# Side-chain substitutions in a minibinder against ThiS

The target was the bacterial sulfur carrier protein ThiS.

Target sequence: MNILLNGQPTTLPETATVLTAVEHLHGSSLAQEDTRRGIAIARNQTVIPRSTWQDTPLAEGDTLEVITAVQGG

Starting binder sequence: MSEEEILEKILEELEDMPELAEVKLAVKLLLRNIKKKDLTKKKLRNARNNIYALRENIEEEGFSEKGKKLYEKMRKKLEDIVEKYEN

Modelled complex:
Amino acid sequence: MNILLNGQPTTLPETATVLTAVEHLHGSSLAQEDTRRGIAIARNQTVIPRSTWQDTPLAEGDTLEVITAVQGG
Amino acid sequence: MSEEEILEKILEELEDMPELAEVKLAVKLLLRNIKKKDLTKKKLRNARNNIYALRENIEEEGFSEKGKKLYEKMRKKLEDIVEKYEN
Repeated sequence: MNILLNGQPTTLPETATVLTAVEHLHGSSLAQEDTRRGIAIARNQTVIPRSTWQDTPLAEGDTLEVITAVQGG
Repeated sequence: MSEEEILEKILEELEDMPELAEVKLAVKLLLRNIKKKDLTKKKLRNARNNIYALRENIEEEGFSEKGKKLYEKMRKKLEDIVEKYEN
């Protein structure tokens, strides 16, 4: 499926969730909730709580915005 | 009258608070819509829902007292903005 990730056209598997997209951007596993600290994502302007990322499916044409509150300088 | 200025200051205060990343994102989305002069009733309702959805996370994730205070400040500011955008 094709989504916008921070304004970038991005192709993800059809089974992708919010977690899939954040891991794509960060390049590492975020399965442990403490690794998600300082990261936030909104799907179509709805903020998705960190504990539910793996349970929130994506759809074709979704717009995702990811921020990191503290990104080591 | 300085909704943009107040929200921008709140974003600066949230920059060093990773526990509040979701609050920061909610404020950024609202601020962007205000700057575009594109804050519809639907978008305002969505902004309110984002703020309220974070309430449980505040209780569960052990937010600092400063973080809780900033969250409440944002909630009150949203109420002020809603009143300004009323019909």

Every structure and every effect on binding described here was computed, and none was measured experimentally.

## Helix 2 and the target strands

The first variant carried the binder substitution K24→L, and predicted binding was unchanged. In helix 2, K24 had rested against target I67, while leucine reached both I67 and A69. Either side chain can offer aliphatic carbons to isoleucine, which may explain their equivalence. The starting design remained the running best.

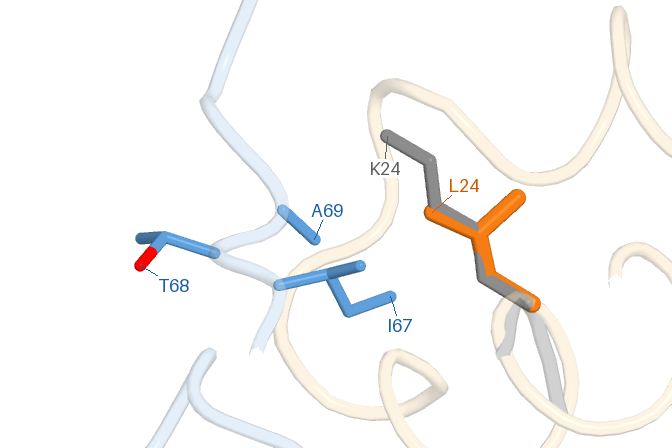
K24→L beside target I67, T68 and A69, with the old side chain in gray, the new one in orange and target residues in blue. Here and below, any dashes link polar atoms that lie close in one sampled model; the text follows the consensus of the predictions, so the two can differ.

The predicted effect of D16→F, A21→H, E22→V and A26→R together was negative. Binder H21 extended beyond target G38 to I39, A40 and A69 and hydrogen-bonded to the R37 backbone, while R26 settled against target V47. V22 only grazed target A40, losing the glutamate's packing and its hydrogen bond to the target R50 backbone. F16 made no lasting contact. No single substitution could be blamed.

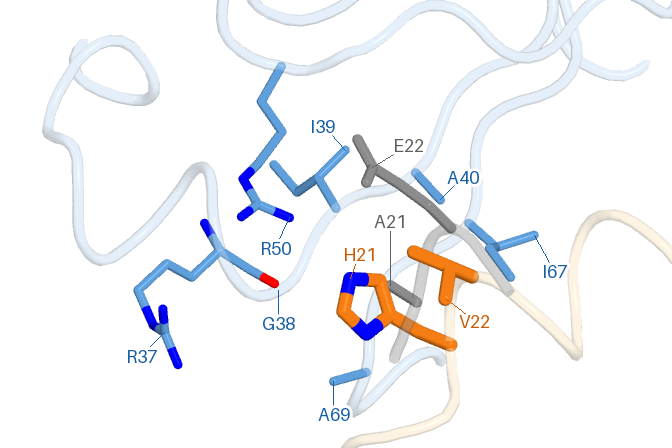
A21→H and E22→V with target R37 to A40, R50 and A69.

A variant combining E19→T, L29→N, R32→F and E61→D scored far below the running best, and the complex could not be modelled reliably. Binder L29 had lain against target Q45, while R32 and E61 had formed salt bridges with target E65 and R50. Phenylalanine cannot pair with a charge and aspartate has less reach than glutamate, so both bridges may have suffered.

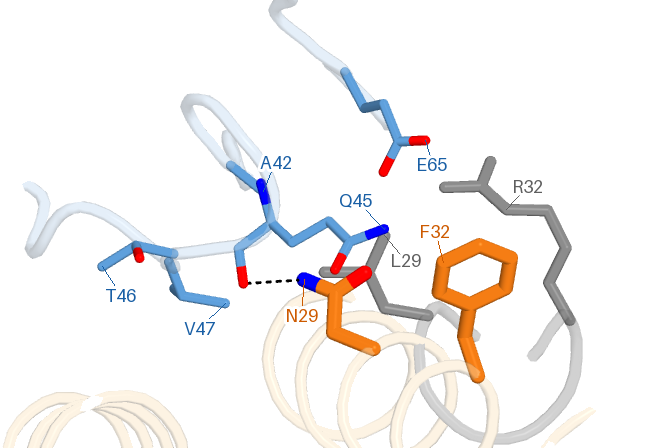
L29→N and R32→F near target Q45 and E65.

A21→V alone was predicted to be tolerated, without advantage. The binder's alanine had met only target G38, whereas valine also covered I39, A40, I67 and A69. The wider contact did not explain the flat result, and the substitution was not retained.

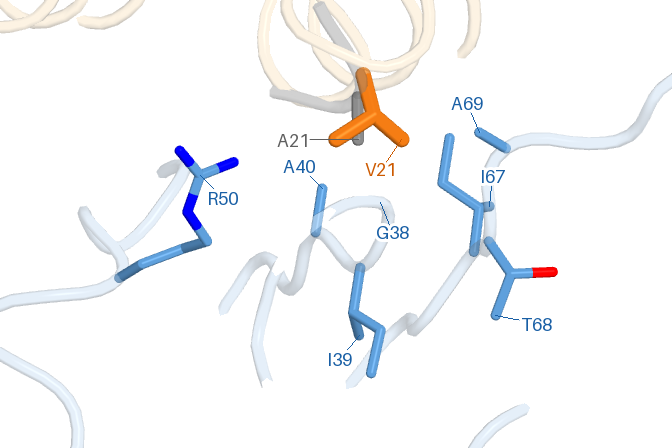
A21→V among target G38, I39, A40, I67 and A69.

## Helix 3 and the margins of the interface

With E15→D, L29→R, N46→H and N50→S, predicted binding was greatly reduced, and the binder's placement became uncertain. E15 and N46 had been marginal, but N50 in helix 3 had hydrogen-bonded to the backbone of target Q45 and V47 and lain against T46. Serine was probably too short to replace that amide, although the loss of binder L29 may also have mattered.

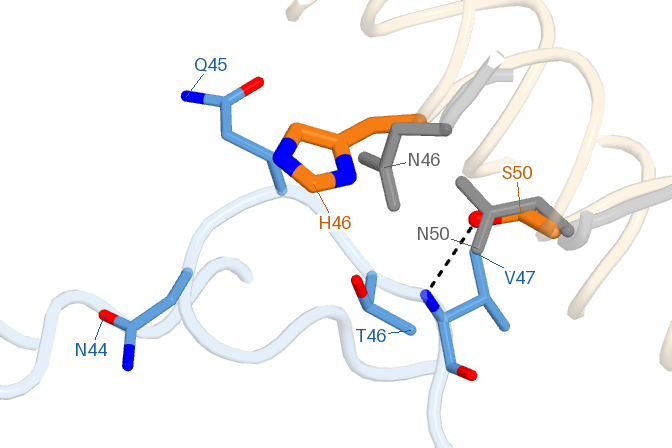
N50→S and N46→H beside target N44 to V47.

D16→S left predicted binding unchanged. Neither side chain at this helix 1 position engaged the target consistently, so the charge appeared dispensable.

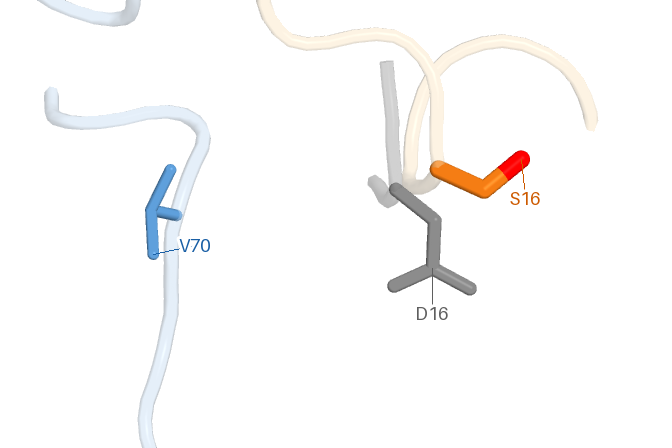
D16→S with target V70.

The predicted effect of M17→E was neutral. In the binder loop following helix 1, methionine and glutamate each merely brushed target A69, probably too lightly for their chemistry to matter.

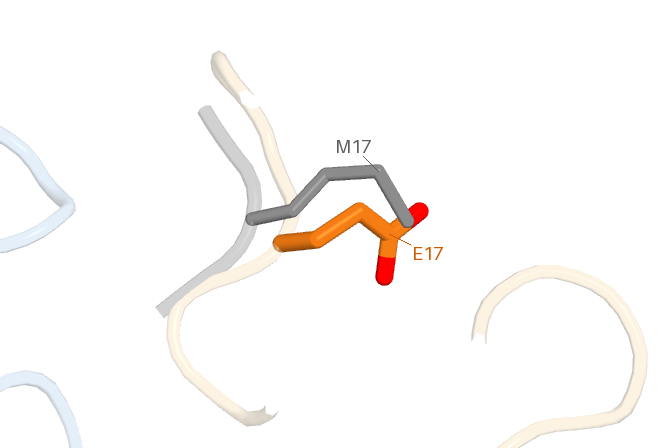
M17→E, with no target residue near enough to be drawn.

Together, E15→R, E22→Q, L25→V and L29→N were predicted to be severely damaging, and no dependable binding arrangement emerged. Binder L25 had occupied a largely nonpolar patch formed by target A40, I41, A42, V47 and I67. The shorter valine may have underfilled it, while the leucine beside target Q45 was removed at the same time.

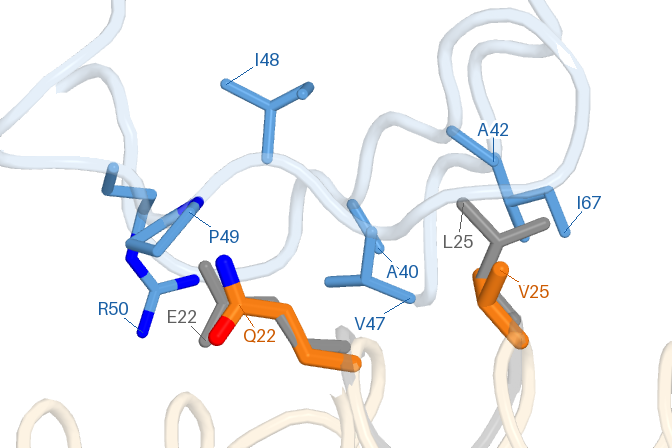
L25→V and E22→Q facing target A40, A42, V47, R50 and I67.

M17→I scored level with the running best, still the starting design. Isoleucine, too, only skimmed target A69, suggesting that this loop position was indifferent to charge or branching.

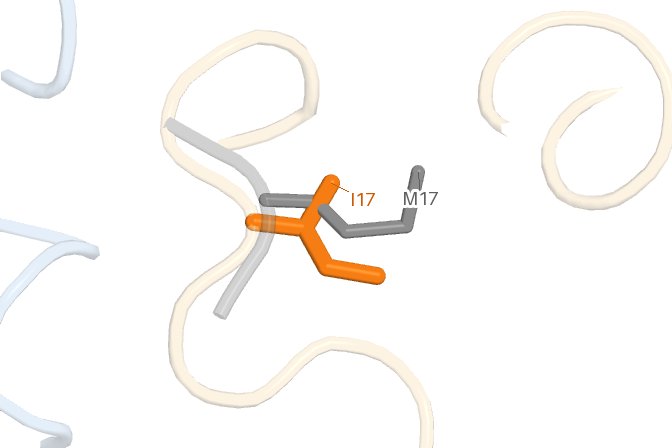
M17→I, shown without target residues because none lies close enough.

The predicted effect of A21→D, K36→D, N50→F and R55→A was strongly negative, and the model gave no trustworthy complex. Binder K36 and R55 had lacked stable target contacts. Likelier causes were the charge introduced beside target G38 and the phenylalanine at binder position 50, whose ring cannot hydrogen-bond to the target backbone.

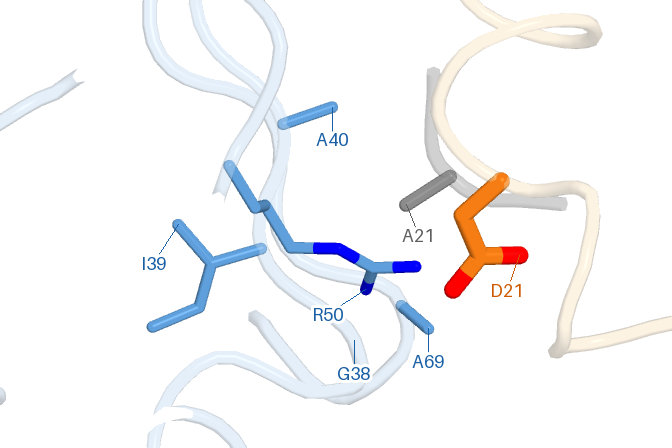
A21→D near target G38, I39, A40 and A69.

## The faces of helices 2 and 3

Predicted binding was improved by D16→S, A21→V, N46→S and A53→V, and this variant became the running best. Binder V21 spread across target G38 to A40 and I67 to A69, while S16 stayed clear of the target. In helix 3, S46 fitted against target Q45, which asparagine had only grazed, and V53 came just within reach of target P49. Because D16→S and A21→V had each been neutral alone, the gain presumably involved the helix 3 substitutions or the combination.

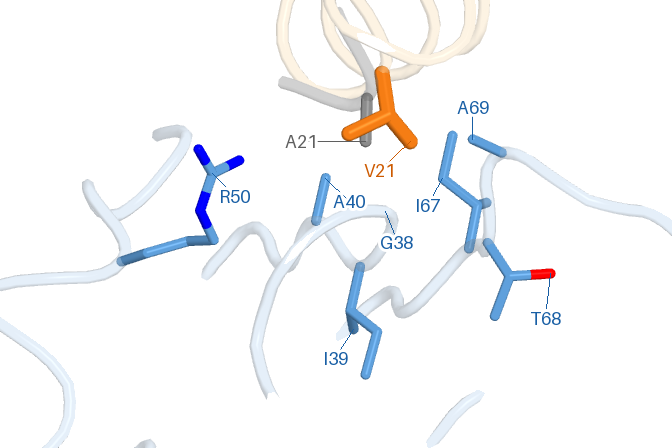
A21→V with target G38 to A40 and I67 to A69.

The set K24→E, L29→W, R32→M and N50→S scored far below the new running best and could not be positioned with confidence. It removed the salt bridge to target E65 and shortened the side chain that bound the target Q45 and V47 backbone. Tryptophan may also have crowded the space where binder L29 had met target Q45 and E65.

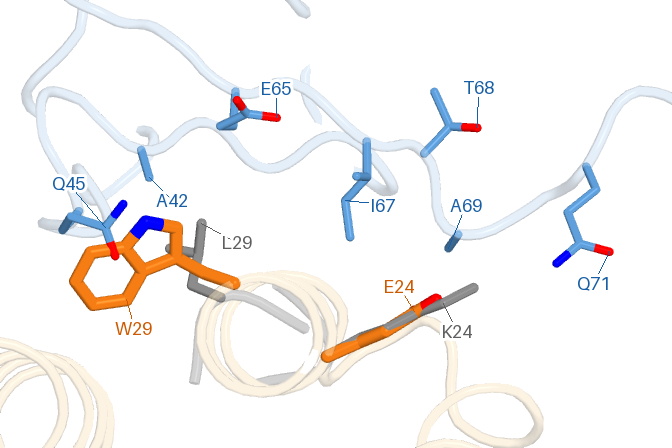
L29→W and K24→E, laid onto the earlier design's pose, near target Q45, E65 and I67.

For E22→L, L25→F, A26→L and R32→S, predicted binding was sharply reduced, with no credible docked structure. Enlarging binder residues 25 and 26 may have overfilled the surface around target A40, A42 and V47, and serine could not preserve the salt bridge to target E65.

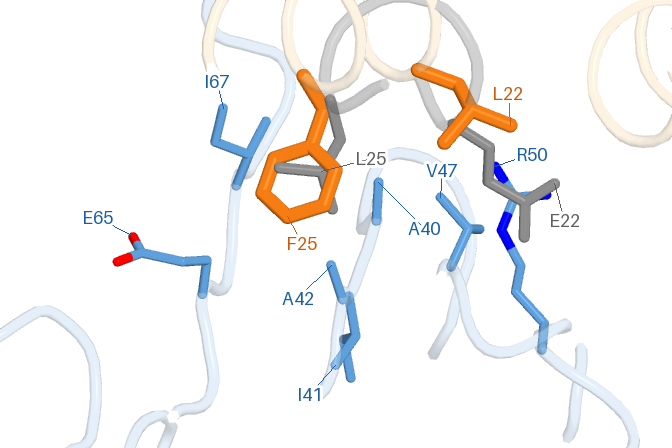
L25→F and E22→L opposite target A40 to A42, V47 and I67.

E22→V on its own was predicted to be advantageous and was carried into the running best. Valine gave up the hydrogen bond to the target R50 backbone and touched target A40 and V47 only lightly. The new contacts arose in binder helix 3: V53 met target V47, N57 met target P49, and E60 hydrogen-bonded to the target R50 backbone. Removing a long, charged side chain plausibly let that helix settle closer. The earlier, poorer variant containing E22→V had different accompanying substitutions and lacked V21, S46 and V53, so the benefit may depend on context.

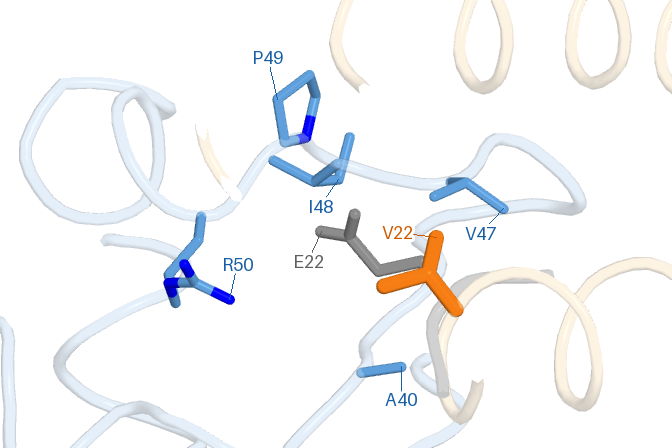
E22→V beside target A40 and V47 to R50.

The predicted effect of E15→W, K24→Y, L25→Q and E61→A was negative. Binder Q25 kept most of the leucine's packing and added hydrogen bonds to the backbone of target I41, A42 and E65. Y24 stayed on target I67, and W15 scarcely reached target A69. However, the salt bridge to target R50 disappeared, as did the bond from binder E60 to that residue's backbone and the contact of binder K28 with target I67. These losses, or the cost of burying a polar amide, may have outweighed the new bonds.

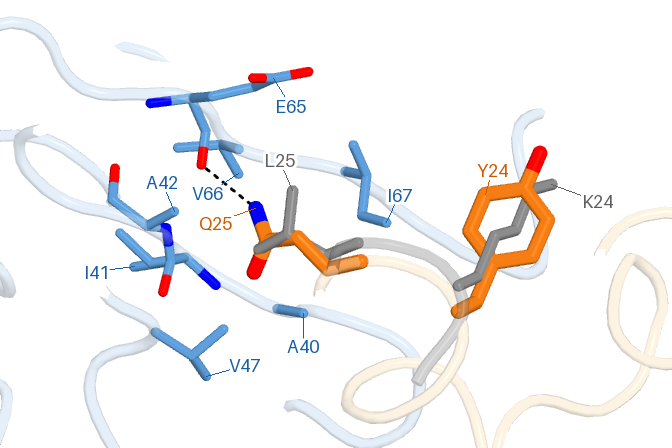
L25→Q and K24→Y with target A40 to A42 and E65 to I67.

V22→T, L25→P, N57→D and E61→A were predicted to be highly damaging, leaving the binding geometry unresolved. Proline at binder position 25 probably distorted helix 2 at the center of the interface. Alanine also ruled out the salt bridge to target R50, and aspartate placed a charge where asparagine had met target P49.

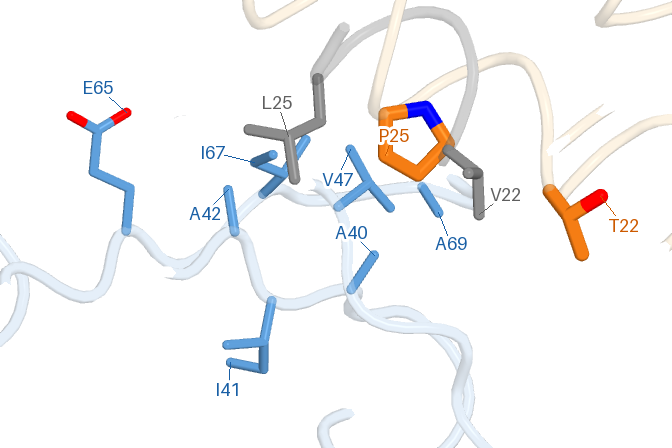
L25→P and V22→T facing target A40 to A42, V47 and I67.

## Along helix 3, from target Q45 to S51

K43→F reduced predicted binding. The binder's lysine had made only glancing contact with target Q45, whereas phenylalanine lay against it. The contacts did not account for the decline, although an aromatic ring may be poorly suited to this polar edge.

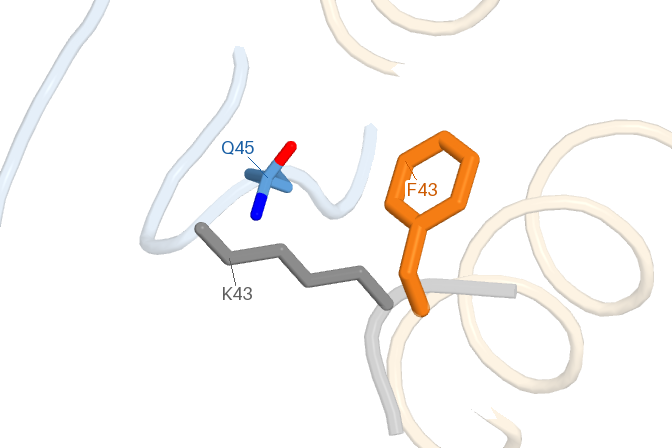
K43→F next to target Q45.

A variant with E12→R, K24→A, N33→A and V53→F scored below the running best. Binder position 12 remained away from the target, A24 retained little contact with target I67, and A33 lost the hydrogen bond to target Q45. F53 still met target V47 and P49, but binder N50 lost target T46 and binder N57 lost target P49, as though the larger ring had pushed helix 3 outward.

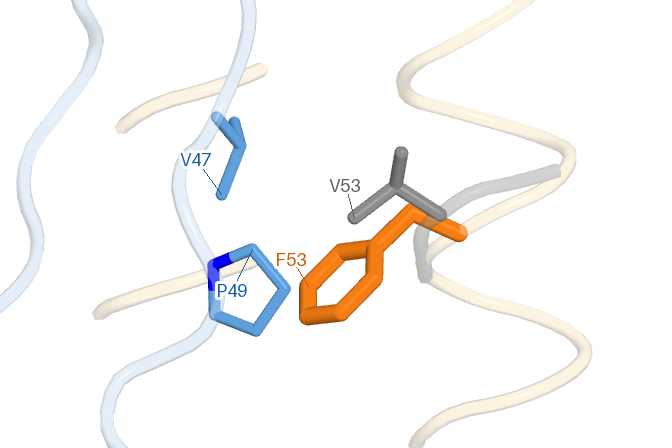
V53→F against target V47 and P49.

With K24→H, K43→W, N49→D and E60→K, the predicted effect was strongly negative. Binder H24 stayed against target I67, although K28 lost it, and W43 and D49 had no persistent target contacts. Binder E60 had hydrogen-bonded to the backbone of target R50 and S51 and to the S51 side chain, whereas lysine only brushed S51. Charge reversal beside an arginine was a plausible cause, but it was not tested alone.

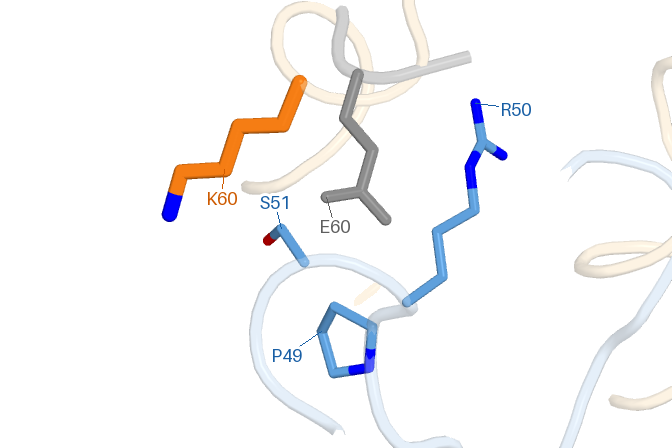
E60→K near target P49, R50 and S51.

## What ThiS asks of a binder

The best design overall carried D16→S, A21→V, E22→V, N46→S and A53→V. It scored far above the starting design, and its interface was predicted with confidence.

Final binder sequence: MSEEEILEKILEELESMPELVVVKLAVKLLLRNIKKKDLTKKKLRSARNNIYVLRENIEEEGFSEKGKKLYEKMRKKLEDIVEKYEN

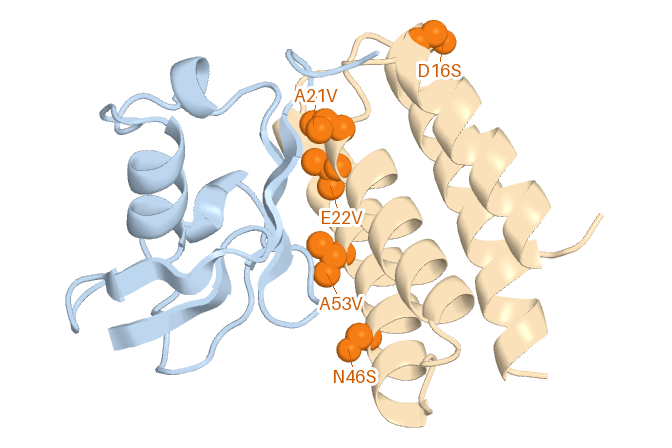
The final complex, with the target in pale blue, the binder in pale orange and side chains that differ from the start as orange spheres.

The predictions favored moderately sized aliphatic side chains at the center: binder L25 on target A40 to A42 and I67, V21 beside target G38, L29 against target Q45 and E65, and V53 on target V47 and P49. Binder K24 and K28 flanked target I67, with leucine equally acceptable at 24. In this setting, valine was preferred to glutamate at binder position 22, apparently because it made room for helix 3.

Around this center, the predictions favored complementary polar groups. Binder N50 bound the backbone of target Q45 and V47, and N33 and S46 engaged target Q45. Binder R32 paired with target E65, while E60 and E61 provided an acidic surface for the target R50 and S51 region. Binder positions 16 and 17 tolerated the single substitutions tried.

The predictions disfavored phenylalanine at binder position 43 and every variant that replaced L25, L29, R32, N50, E60 or E61, although those replacements always came in groups and their individual weights remained uncertain. On this evidence, a design should avoid proline or bulky rings in the central patch and preserve the charged partners of target E65 and R50.